Engineer: The target is a CARD domain-containing protein from Percomorphaceae, possibly just one domain of it: MEEKKLFSVRKEFINRVSTSVLKDLLDVLLQERVINSGEMEDIQAMPRTEKASALIDMVLRKGQLACKILIDAFCKQDPFLSEWLQLKTQR

The starting binder is a nanobody: DVQLVESGGGLVQPGGSLRLSCAASGFTFSRYAMGWFRQAPGKEREFIGAILRFAGWTYYAISERGRFTISRDNSKNTLYLQMNSLRPEDTAVYYCAASENPLQLERNSGGVDYWGQGTLVTVSS

How does it sit?

Analyst: All structures and outcomes here are computed, not measured. Numbering runs sequentially along each chain rather than by an antibody scheme.

The site is mostly helical. In the binder's CDR2 loop, residues 52 to 55 gather around target Gln31, Glu32 and Arg33, while Trp57 lies against target Val28, Ile69, Asp72 and Ala73, and Tyr59 against target Gln64, Leu65 and Lys68. In CDR3, Glu100 forms a salt bridge with target Arg33, and Leu103 and Glu106 meet the surface around target Leu65.

Engineer: The first round changes the binder's arginine 53 to alanine. What happens?

Analyst: Predicted affinity increases greatly, and this becomes the running best. Arg53 hydrogen-bonds to the backbone of target Gln31, but sits against target Arg33, another positive charge. Ala53 instead makes a backbone hydrogen bond to target Glu32. Relief of charge repulsion probably explains the gain.

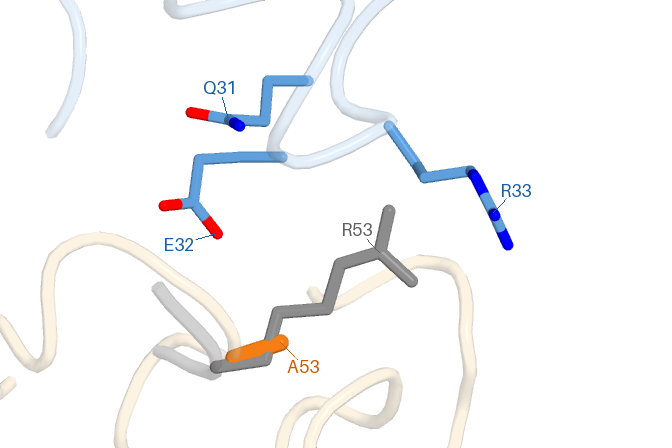
Arginine 53 to alanine, with the old side chain gray, the new one orange, and target Gln31, Glu32 and Arg33 blue. The close-ups each come from a single predicted structure, whose polar contacts are dashed; a bond that most other predictions lack is treated as absent in the text.

Engineer: What about serine 99 to aspartate with arginine 107 to glutamine?

Analyst: That is a better predicted binder, and both changes carry forward. Position 99 has no steady target contact either way, and Gln107 keeps the arginine's hydrogen bond to the backbone of target Lys62. Binder Tyr59 gains contact with target Ile69 and Asp72, hydrogen-bonding to the latter. Less positive charge near the target's lysine may help, but neither change can be credited alone.

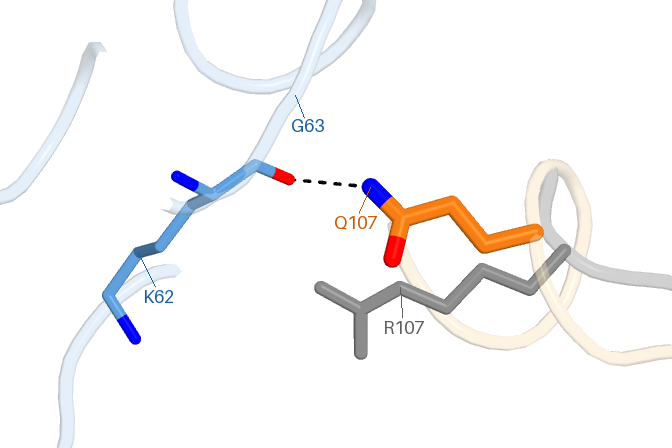
Arginine 107 to glutamine, near target Lys62 and Gly63.

Engineer: And glycine 110 to serine?

Analyst: It is predicted to be harmless, but is not kept. Neither residue steadily touches the target, which fits the lack of effect.

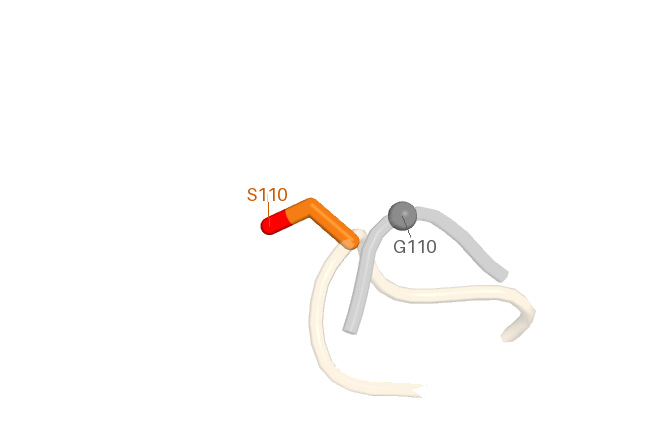
Glycine 110 to serine, with no target residue close enough to draw.

Engineer: How does tyrosine 59 to lysine fare?

Analyst: Predicted affinity decreases sharply. The tyrosine rests against target Leu65, Lys68, Ile69 and Asp72. The variant cannot be placed reliably, so its contacts are unknown, but losing the ring and bringing a positive charge near target Lys68 are both plausible costs.

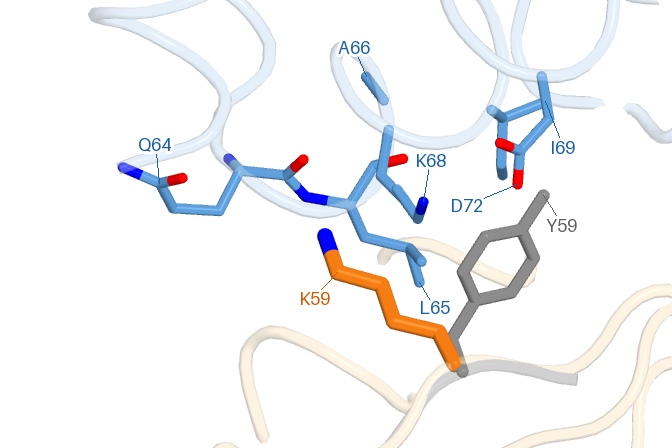
Tyrosine 59 to lysine, laid onto the earlier pose beside target Leu65, Lys68, Ile69 and Asp72.

Engineer: What does glutamine 104 to asparagine do?

Analyst: Predicted affinity is about the same, and the running best stands. Neither amide has a lasting contact with the target, so side-chain length seems to matter little here.

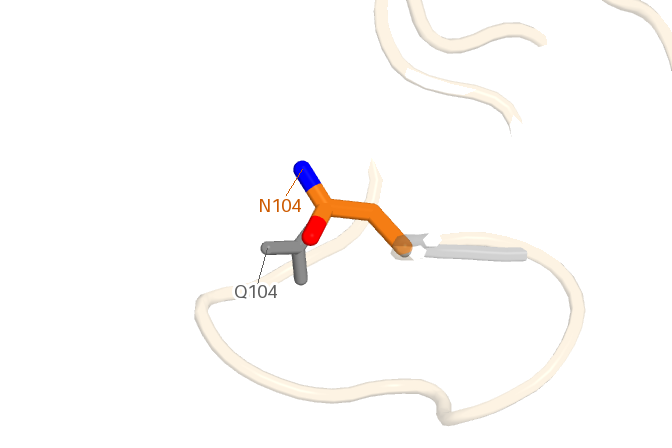
Glutamine 104 to asparagine, with no target residue within drawing range.

Engineer: Next is phenylalanine 54 to leucine.

Analyst: The predicted effect is negative. Leucine still touches target Gln31 and Glu32 and keeps the backbone hydrogen bond to Glu32, but may cover them less well than a flat ring. Other contacts shift too, with binder Tyr59 letting go of target Ile69 and Asp72.

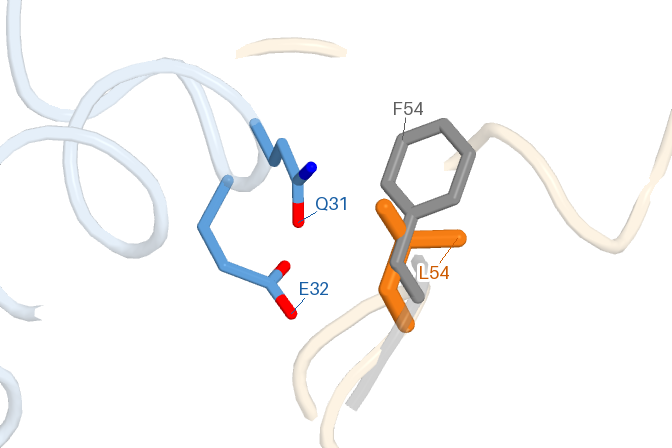
Phenylalanine 54 to leucine, beside target Gln31 and Glu32.

Engineer: And tyrosine 59 to leucine?

Analyst: It is a far poorer predicted binder. Leucine reaches target Leu65, Lys68 and Ile69, but loses the contact and hydrogen bond with Asp72. Since an uncharged replacement also does badly, the position seems to want tyrosine's broad ring, perhaps with its hydroxyl.

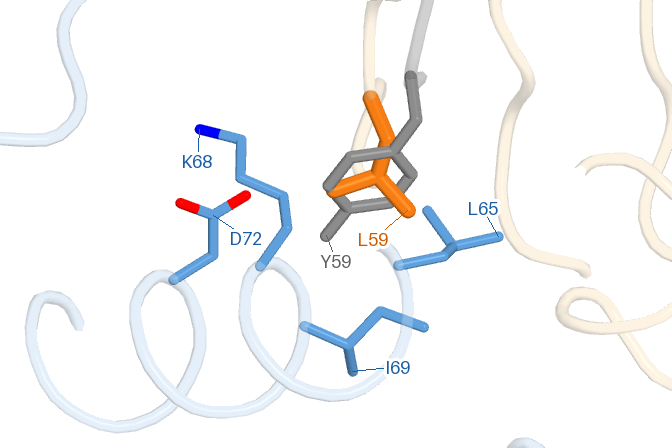
Tyrosine 59 to leucine, with target Leu65, Lys68, Ile69 and Asp72.

Engineer: What comes of proline 102 to arginine?

Analyst: That change is predicted to be very harmful. The proline only grazes target Glu32, Arg33, Val34, Leu65 and Ile69. No dependable arrangement emerges for the variant, but a long, positive side chain could crowd this spot and repel target Arg33.

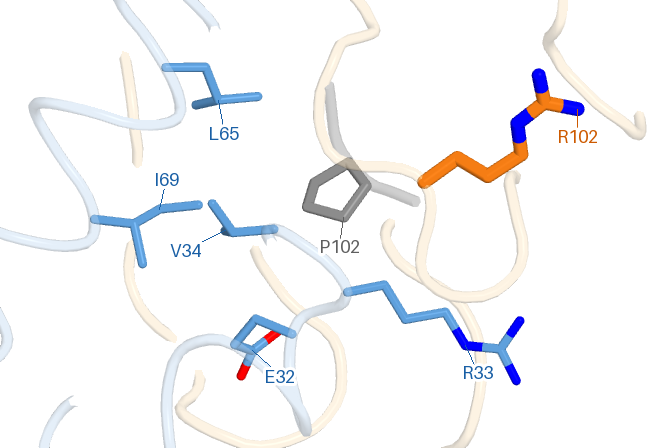
Proline 102 to arginine, among target Glu32, Arg33, Val34, Leu65 and Ile69.

Engineer: How about leucine 103 to isoleucine?

Analyst: The predicted effect is neutral, so leucine stays. Isoleucine keeps contact with target Leu65 and Ala66 and trades target Lys62 for Val34. This patch appears to accept either hydrophobic shape.

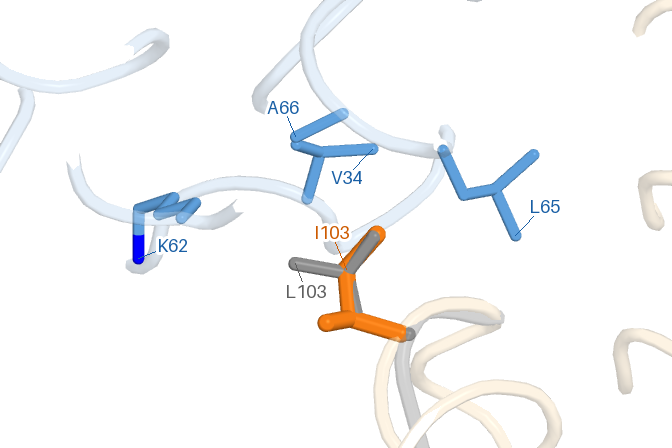
Leucine 103 to isoleucine, with target Val34, Lys62, Leu65 and Ala66.

Engineer: This round takes phenylalanine 54 to asparagine.

Analyst: Predicted affinity decreases steeply. Asparagine retains the contacts with target Gln31 and Glu32 and even adds a hydrogen bond to the Gln31 backbone. However, binder Ala53 loses its bond to target Glu32, and binder Tyr59 its bond to target Asp72. A polar group must shed water to bond at an interface, so the new bond may repay little of the ring's loss.

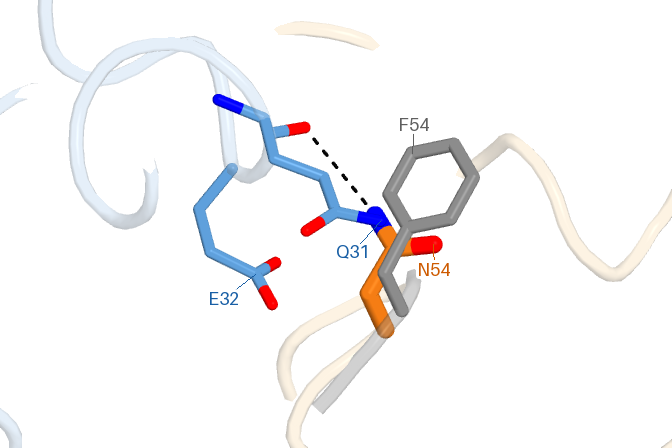
Phenylalanine 54 to asparagine, beside target Gln31 and Glu32.

Engineer: And phenylalanine 54 to methionine?

Analyst: The result is a much poorer predicted binder. Methionine touches the same target residues, while binder Tyr59 loses target Ile69 and Asp72. The contacts don't explain why it fares worse than leucine, but all three replacements suggest a preference for the aromatic ring.

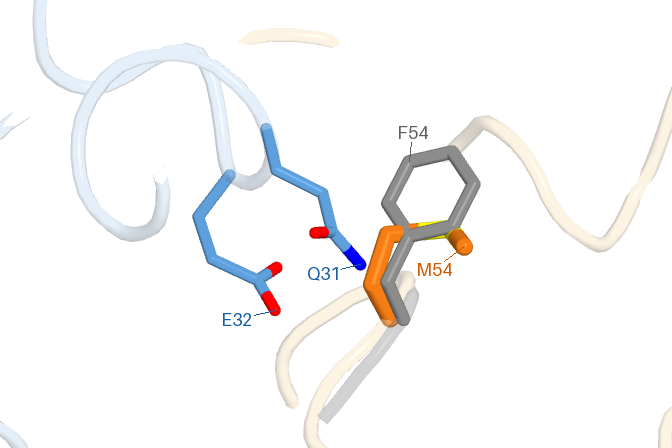
Phenylalanine 54 to methionine, next to target Gln31 and Glu32.

Engineer: What about phenylalanine 54 to leucine together with glutamine 107 to proline?

Analyst: The predicted effect is strongly negative, and the variant's placement is uncertain. Leu54 is already unfavorable alone. Proline might also bend CDR3 or remove the hydrogen bond from binder Gln107 to the backbone of target Lys62.

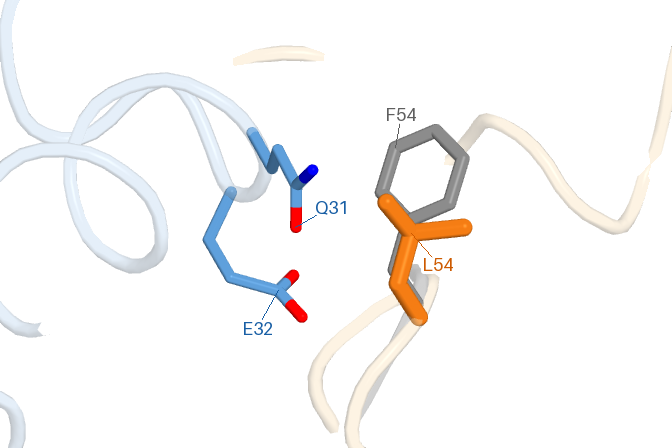
Phenylalanine 54 to leucine in the Pro107 variant, with target Gln31 and Glu32.

Engineer: And phenylalanine 54 to leucine with glutamine 107 to serine?

Analyst: Predicted affinity again decreases greatly, with no trustworthy structure to inspect. Serine lacks proline's backbone constraint, yet both pairs do worse than Leu54 alone. At least alongside that leucine, position 107 may need a longer polar side chain to reach target Lys62.

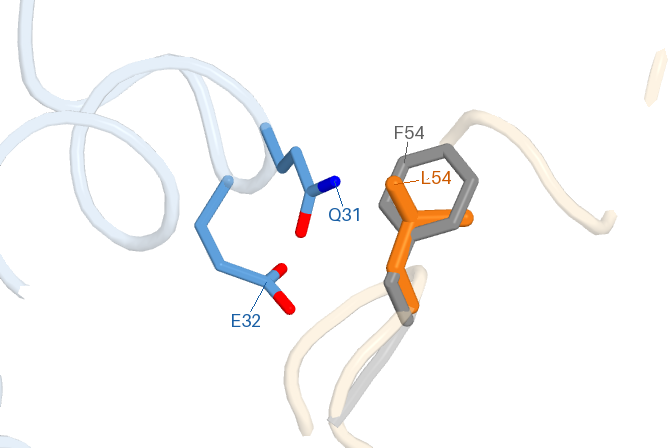
Phenylalanine 54 to leucine in the Ser107 variant, with target Gln31 and Glu32.

Engineer: Next come leucine 52 to tryptophan and tyrosine 59 to histidine.

Analyst: Together they are predicted to be very harmful. In the running best, Leu52 nestles against target Glu32 and Ile69, where tryptophan may be too bulky, and histidine would offer less surface than Tyr59. The new contacts are unresolved, and the blame cannot be divided.

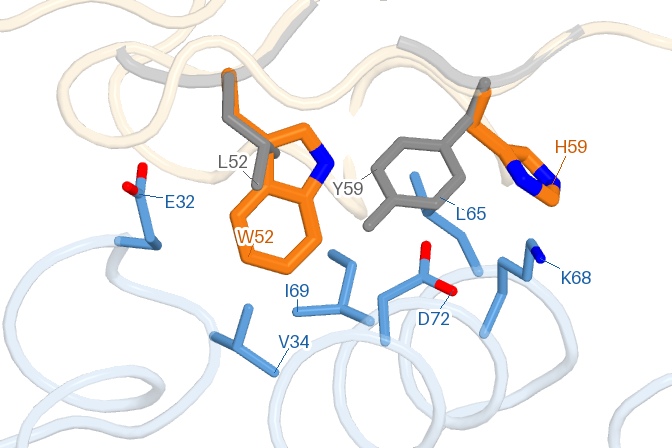
Leucine 52 to tryptophan and tyrosine 59 to histidine, laid onto the earlier pose near target Glu32, Leu65, Lys68 and Ile69.

Engineer: What does alanine 55 to glycine do?

Analyst: It is predicted to be helpful and gives the new running best. The backbone hydrogen bond to target Glu32 remains, and binder Trp57 gains contact with target Val28, Glu32 and Ile69. Removing the methyl group may let the loop settle closer. Binder Tyr59 gives up target Ile69 and Asp72, so those contacts appear dispensable, and their loss alone is unlikely to explain the earlier setbacks.

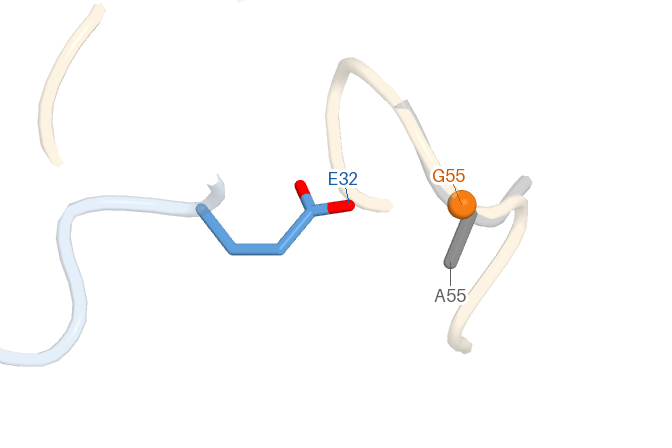
Alanine 55 to glycine, beside target Glu32.

Engineer: How does proline 102 to leucine fare?

Analyst: It makes a far poorer predicted binder. The proline now rests on target Arg33 and Leu65, whereas the variant has no well-defined fit. With both leucine and arginine unfavorable, charge cannot be the whole story. Proline's compactness or its stiffening of the loop probably matters.

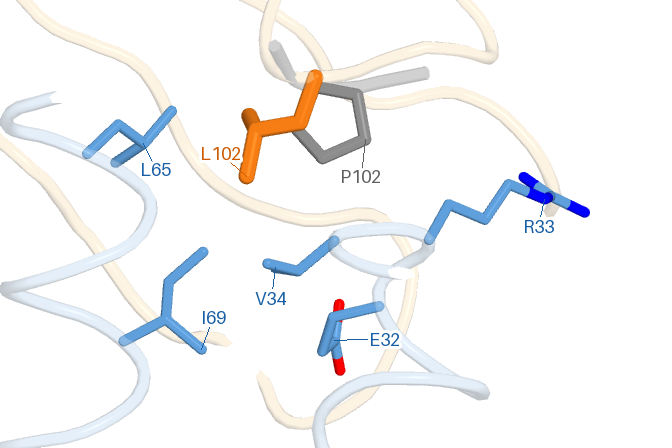
Proline 102 to leucine, among target Glu32, Arg33, Val34, Leu65 and Ile69.

Engineer: And glycine 55 to serine?

Analyst: Predicted affinity decreases. Serine keeps the backbone bond and adds a side-chain hydrogen bond to target Glu32, but binder Trp57 loses target Glu32 and Lys76, and binder Pro102 loses target Leu65. As with alanine, even a small side chain seems to hinder its neighbors' fit.

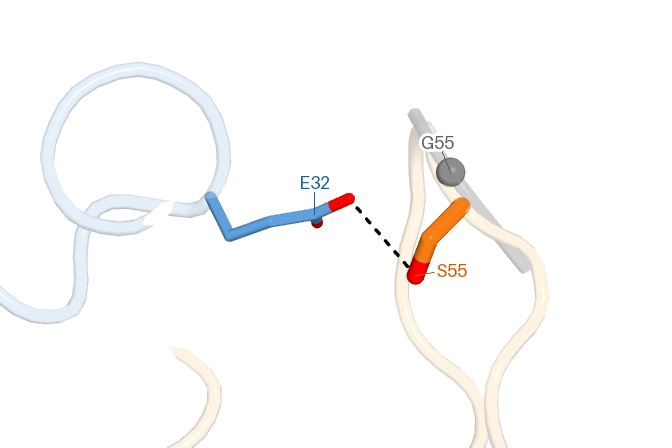
Glycine 55 to serine, beside target Glu32.

Engineer: What about glutamate 106 to tyrosine?

Analyst: The predicted effect is large and negative. Glutamate hydrogen-bonds to the backbone of target Gln64 and Leu65, whereas tyrosine merely leans on them. Binder Pro102 also loses target Leu65, and binder Leu103 loses target Ala66. Backbone NH groups at the start of a helix suit a carboxylate, which probably explains the preference.

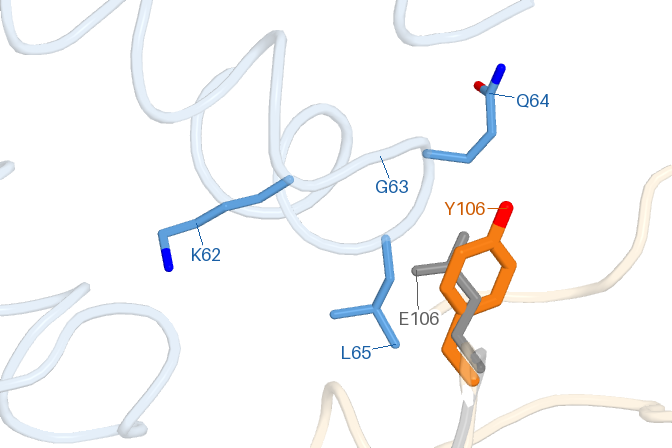
Glutamate 106 to tyrosine, with target Lys62, Gly63, Gln64 and Leu65.

Engineer: Which design is best overall?

Analyst: The one carrying arginine 53 to alanine, alanine 55 to glycine, serine 99 to aspartate and arginine 107 to glutamine. It is a far better predicted binder than the start, with a confidently modelled interface: DVQLVESGGGLVQPGGSLRLSCAASGFTFSRYAMGWFRQAPGKEREFIGAILAFGGWTYYAISERGRFTISRDNSKNTLYLQMNSLRPEDTAVYYCAADENPLQLEQNSGGVDYWGQGTLVTVSS

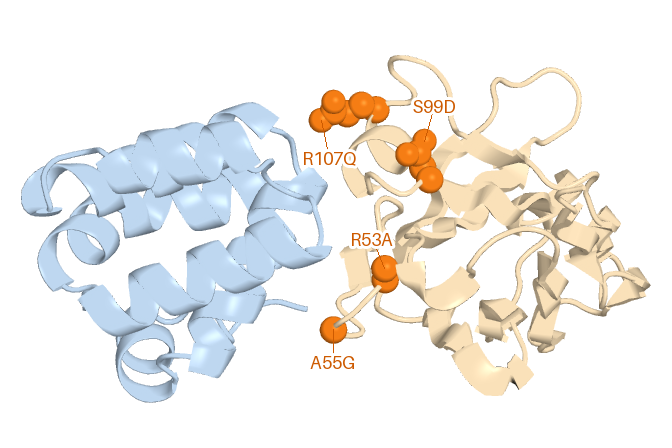
The final complex, with the target pale blue, the binder pale orange and side chains that differ from the start as orange spheres.

Engineer: So what does this target want from a binder?

Analyst: Around target Gln31 to Arg33, the predictions favor a CDR2 that bonds through its backbone, with a small, uncharged residue at 53, phenylalanine at 54 and glycine at 55. Binder Trp57 and Tyr59 spread their rings over the helical surface, and binder Glu100 pairs with target Arg33, though positions 57 and 100 are never varied.

In CDR3, they favor proline at 102, leucine or isoleucine at 103, glutamate at 106 and probably a long polar side chain at 107. Binder positions 104 and 110 tolerate the modest changes tried.

They disfavor positive charge near target Arg33, bulk at binder position 102, and giving up the rings at 54 and 59. Where a change adds a hydrogen bond at the expense of a ring or a close-fitting loop, the predictions favor keeping the fit.